Mutating a nanobody against Armadillo segment polarity protein

The target was Armadillo segment polarity protein from Strongyloidea, possibly a single domain of it.

Target sequence: MFLCKTHKLLIFFISENNAIIRLINAYNRQDCSTIFVQEQIVTVLSRLAARRYEEALVSQGAVPMLLEMLTVTDTQHSDYCRRIRYKAAVCIGTLAATGVGLKALYVNQGNSGVYVTPKTIQSCCRRNL

Starting nanobody, numbered sequentially along the chain: QVQLQESGGGLVQPGGSLRLSCAASGSVSNIISMGWYRQAPGKQREQVATIYRRGTIFYADSVKGRFTISRDNAKNTVYLQMNSLKPEDTAVYYCNAQVEVGDFDDDNSWGQGTQVTVSS

All structures and outcomes here were predicted by computer, and none was measured.

Step 1. E100T was flagged as probably neutral for affinity. In the binder's CDR3, E100 had packed against and formed a salt bridge with target R29 and hydrogen-bonded to the backbone of target Q30, but it also lay near the like charge of target D31. Threonine kept only the packing. Binder Q98 also lost its packing on target N25, and binder D103 no longer sat near D31. Lost attraction and relieved repulsion may have cancelled. The starting design remained the template, the best design so far and the basis for the next mutation.

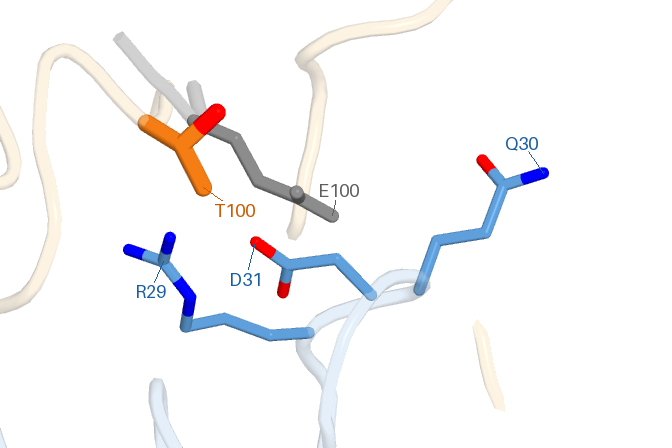
E100T beside target R29, Q30 and D31, with the old side chain in gray, the new one in orange and target residues in blue. The close-ups each come from a single predicted structure, whose polar contacts are dashed; the text goes by what most predictions agree on, which may be fewer bonds.

Step 2. Scoring Y52H suggested far poorer binding. The tyrosine, in CDR2, had rested against I24 and N28 on a target helix. With histidine, the binder could not be placed reliably on the target. A smaller, more polar ring presumably covered the isoleucine less well. The mutation was dropped.

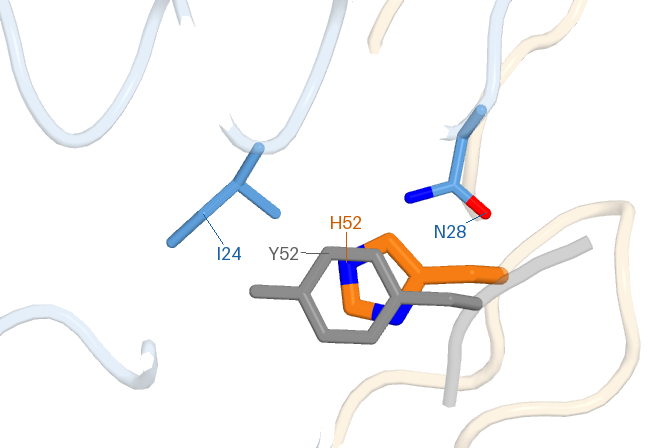
Y52H with target I24 and N28.

Step 3. The Y52E, I57M, F58Y variant was predicted to be much less able to bind. Within CDR2, Y52 had packed on target I24 and N28, F58 had packed on target G61, and I57 had only grazed target P64 and N108. No dependable pose emerged for the variant. A charge beside the nonpolar I24 was a plausible cause, but the three mutations could not be judged separately. The template stood.

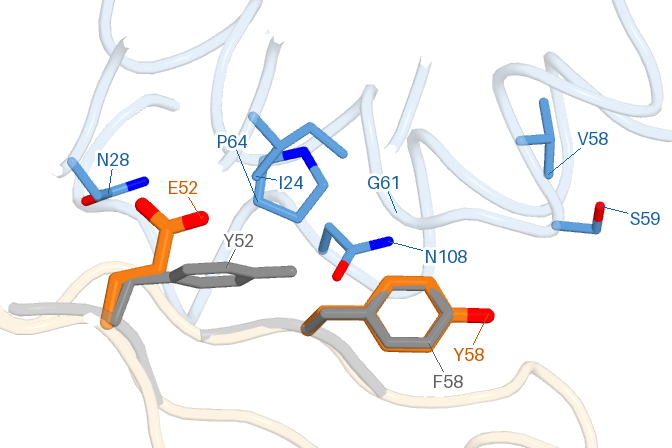
Y52E and F58Y, overlaid on the template's pose, near target I24, N28, G61 and P64.

Step 4. R54T, T56Y and D105E together were flagged for a possible loss of affinity. In CDR2, R54 had packed on target Y27 and N28 and hydrogen-bonded to the Y27 backbone, while T56 had packed on target P64 and hydrogen-bonded to target E68. D105, in CDR3, had just brushed target R29. The variant's position on the target was uncertain, so no new contacts could be read and no single mutation blamed. None was kept.

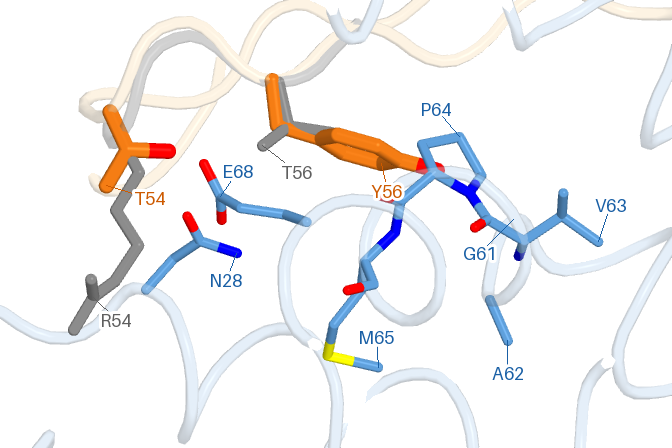
R54T and T56Y, overlaid on the template's pose, near target N28, P64, M65 and E68.

Step 5. Scoring S29G, E100I and D105S as a set pointed to much weaker binding. Binder S29, in CDR1, had made only glancing contact with target Q30, as had binder D105 with target R29. E100 had supplied a salt bridge to R29. The variant found no reliable pose. Since step 1 had removed that bridge at no apparent cost, its loss alone seemed an unlikely explanation, and the cause stayed open. The set was discarded.

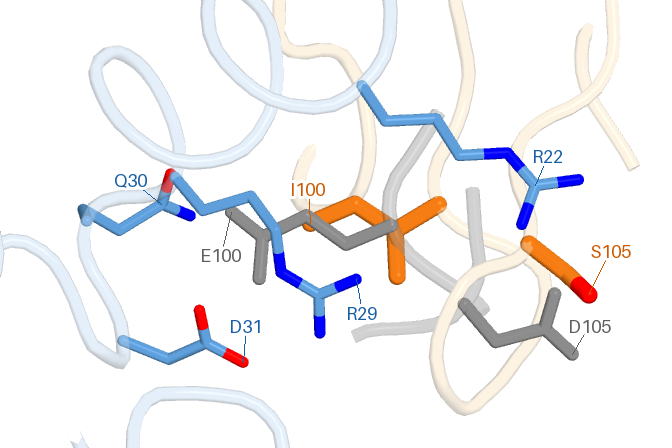
E100I and D105S with target R22, R29, Q30 and D31.

Step 6. D106S was expected to leave the binder far less able to bind. This CDR3 aspartate had packed on and hydrogen-bonded to target N25 and formed a salt bridge with target R29. With serine, no trustworthy pose remained. Serine can still hydrogen-bond, but it is shorter and uncharged, so the arginine-bearing surface here probably favored a carboxylate. D106 stayed.

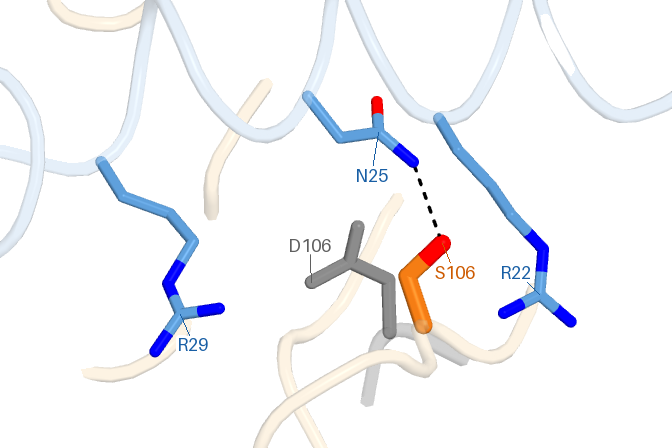
D106S with target R22, N25 and R29.

Step 7. R54D was flagged for a large predicted drop in affinity. The long CDR2 arginine had lain against target Y27 and N28 and donated a hydrogen bond to the Y27 backbone. The aspartate variant could not be positioned with confidence. Aspartate lacks both the reach and the donor groups, and it may also have been repelled by nearby target E68. R54 was retained.

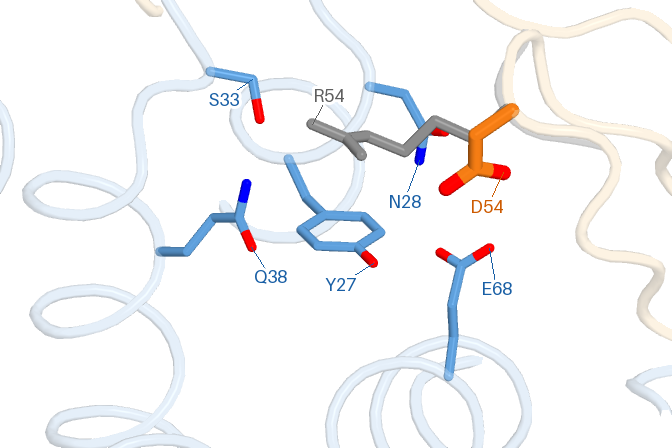
R54D, overlaid on the template's pose, with target Y27, N28, S33 and E68.

Step 8. Scoring F104Y suggested better binding. In CDR3, F104 had packed on target K5 and hydrogen-bonded through its backbone to target R22. Tyrosine kept the backbone bond and lost the packing, so the contacts did not explain the gain. Its hydroxyl may simply have suited a partly exposed position. This variant became the template.

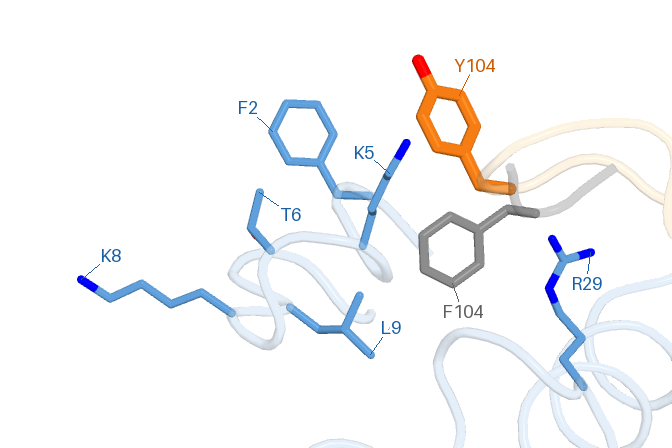
F104Y with target F2, K5, T6, K8, L9 and R29.

Step 9. The Y52G variant was predicted to be far less able to bind. Glycine removed the whole side chain that had covered target I24 and N28, and the complex had no convincing pose. The likely costs were a gap at the interface and a more flexible CDR2. The template was unchanged.

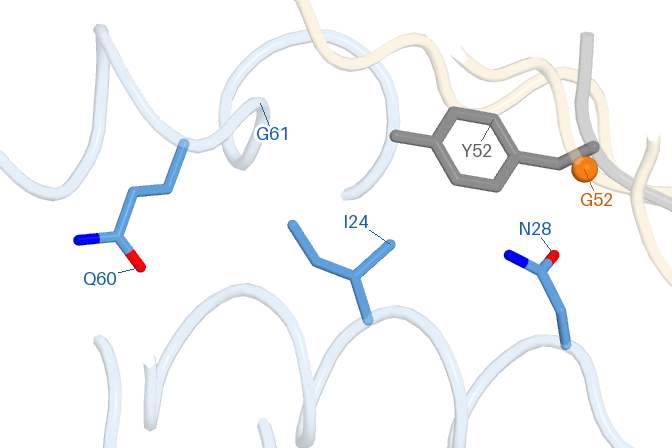
Y52G with target I24, N28, Q60 and G61.

Step 10. Y52V was flagged for a steep predicted loss of affinity. Valine offered a nonpolar partner for target I24, yet this variant also lacked a reliable pose. Taken with histidine and glycine, it implied that the position needed the length and broad face of the tyrosine to span target I24 and N28. Y52 was kept.

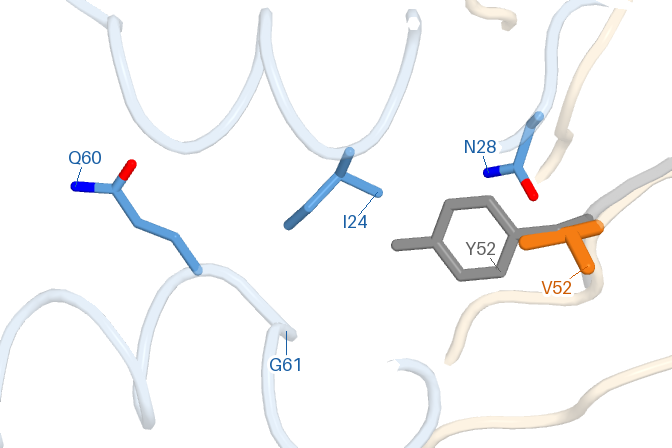
Y52V with target I24, N28, Q60 and G61.

Step 11. Scoring T56Y on its own suggested far better binding. Threonine had packed on target P64 and hydrogen-bonded to target E68. Tyrosine gave up that bond but packed on target Y27, N28, P64, M65 and E68 and hydrogen-bonded to N28, apparently filling the space between two helical stretches. Binder R54 lost a salt bridge to E68 and gained hydrogen bonds to target S33, to the Y27 backbone and, through its own backbone, to N28. The variant became the template. In hindsight, the loss in step 4 probably arose from the accompanying mutations, although that template had also lacked Y104.

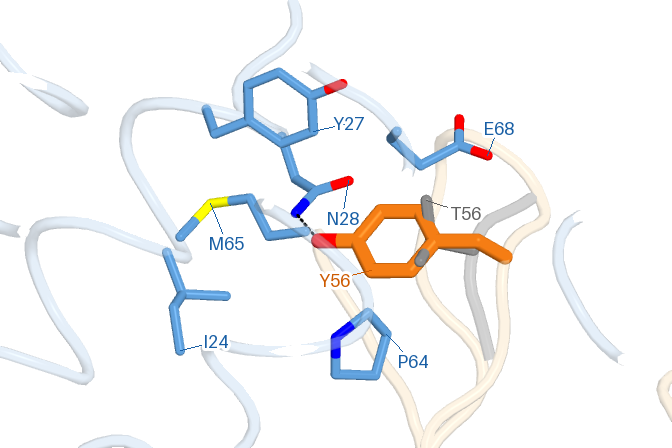
T56Y with target I24, Y27, N28, P64, M65 and E68.

Step 12. Y56V was expected to leave the binder much less able to bind. Valine still touched target P64 and E68 but lost Y27, M65 and both the packing and the hydrogen bond at N28. In CDR3, binder D105 lost its backbone hydrogen bond to target R29, and binder D106 its packing on target N25. A small nonpolar side chain seemed unable to bridge the site, and Y56 stayed.

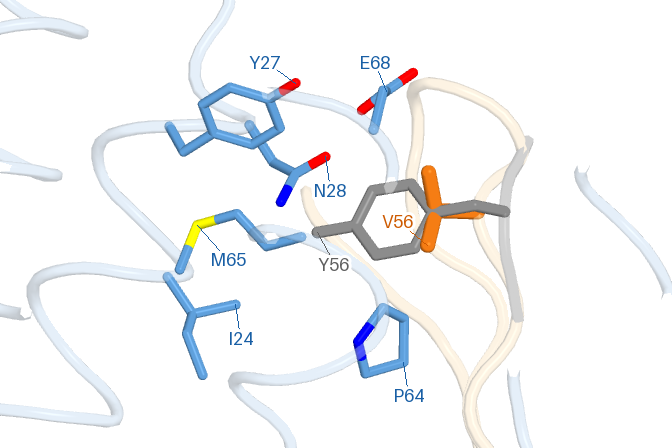
Y56V with target I24, Y27, N28, P64, M65 and E68.

Step 13. G102H, D105G and N108D, all in the binder's CDR3, were jointly flagged for a possible gain in affinity. H102 made no stable contact, whereas the glycine backbone had hydrogen-bonded to target R29. G105 kept its own backbone bond to R29 but lost the aspartate's salt bridge to target R22. Binder position 108 had no lasting contact before or after. Binder D106 lost its salt bridge to R29, while framework Q47 gained a hydrogen bond to the backbone of target S59. These changes, mostly losses, did not account for the gain, and no one mutation could be credited. All three entered the template.

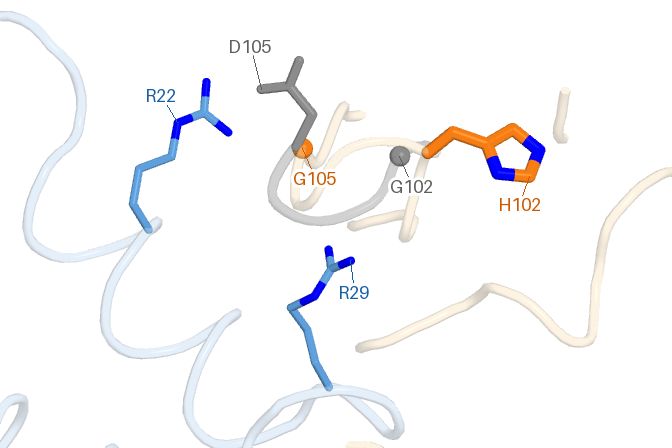
D105G and G102H with target R22 and R29.

Step 14. Scoring Y59I suggested essentially unchanged binding. This CDR2 residue hydrogen-bonded to target N108 through its backbone, which isoleucine did equally well, and that probably explained the tolerance. Framework D61 gained packing on target V107 without evident benefit. The template kept Y59.

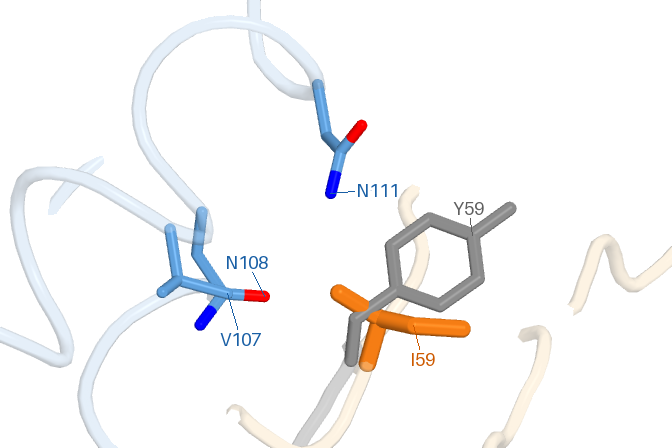
Y59I with target V107, N108 and N111.

Step 15. The R53G variant was predicted to be far less able to bind. In CDR2, R53 had hydrogen-bonded to the backbone of target N28 and packed on Q30 in the adjoining target loop. With glycine, the binder's placement became uncertain, presumably because no side chain remained to hold that junction of helix and loop. The mutation was set aside.

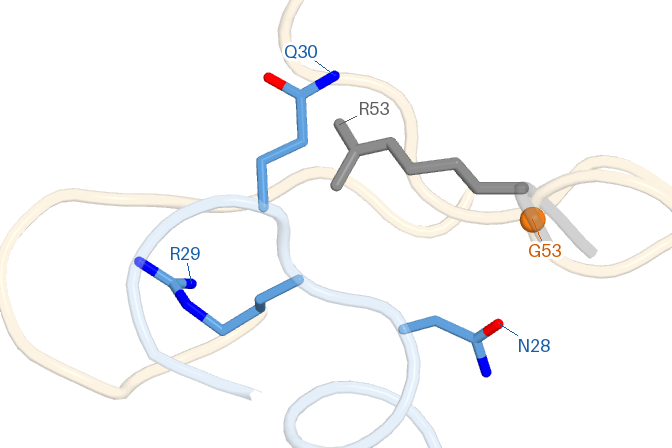
R53G, overlaid on the template's pose, with target N28, R29 and Q30.

Step 16. Y56T, a return to the starting residue, was flagged for a large predicted loss of affinity. Threonine packed on target P64 and E68 and regained its hydrogen bond to E68, but lost target Y27, N28 and M65. Binder R54 recovered its salt bridge to E68 and hydrogen-bonded to Y27, while losing its bonds to the Y27 backbone and target S33. The restored polar contacts apparently could not replace the ring's broad packing. The template retained Y56.

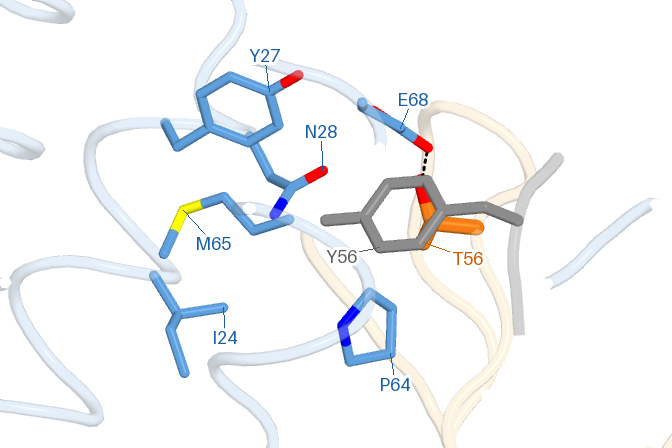
Y56T with target I24, Y27, N28, P64, M65 and E68.

Step 17. Scoring R53E suggested far poorer binding. No credible pose was found once the arginine's contacts with target N28 and Q30 were gone. A charged glutamate cannot donate a hydrogen bond to a backbone carbonyl, so this result, like that for glycine, fitted a need for a long donor side chain. R53 stayed.

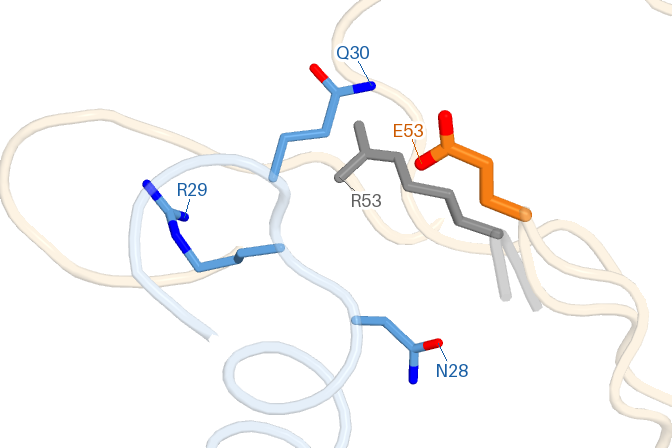
R53E, overlaid on the template's pose, with target N28, R29 and Q30.

The best design was the template from step 13, carrying T56Y, G102H, F104Y, D105G and N108D. It was predicted to bind far better than the starting nanobody, and its interface was modelled with confidence.

Final sequence: QVQLQESGGGLVQPGGSLRLSCAASGSVSNIISMGWYRQAPGKQREQVATIYRRGYIFYADSVKGRFTISRDNAKNTVYLQMNSLKPEDTAVYYCNAQVEVHDYGDDDSWGQGTQVTVSS

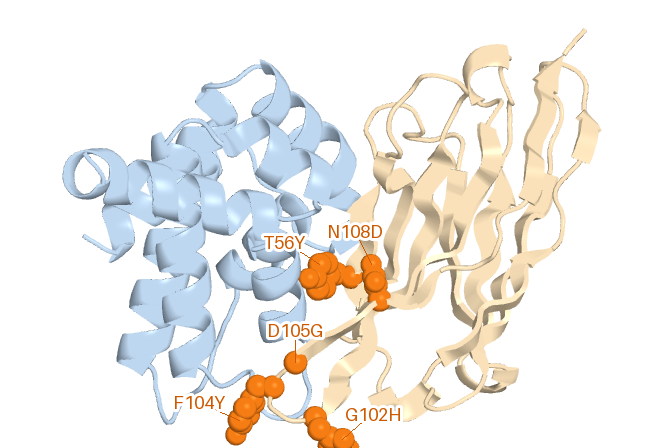
The whole final complex, with the target in pale blue, the binder in pale orange and the side chains that differ from the start as orange spheres.

The predictions favored a binder whose CDR2 closed around target N28. They called for a large aromatic side chain at binder position 52, covering target I24 and N28, and another at 56, reaching from target Y27 and N28 to P64, M65 and E68. Tyrosine served at both. They also favored long, positive hydrogen-bond donors at 53 and 54, where arginines held the target backbone at N28 and Y27.

In CDR3, the predictions favored aspartate at 106, which in the final model hydrogen-bonded to target N25 and formed a salt bridge with target R22. Tyrosine was preferred to phenylalanine at 104, where it ended up against target C32, though the reason was unclear. H102, G105 and D108 were supported only as a group. Binder positions 100 and 59 each tolerated the one substitution tested alone. The changes to avoid, on these predictions, were smaller side chains at 52 or 56, glycine or glutamate at 53, aspartate at 54 and serine at 106.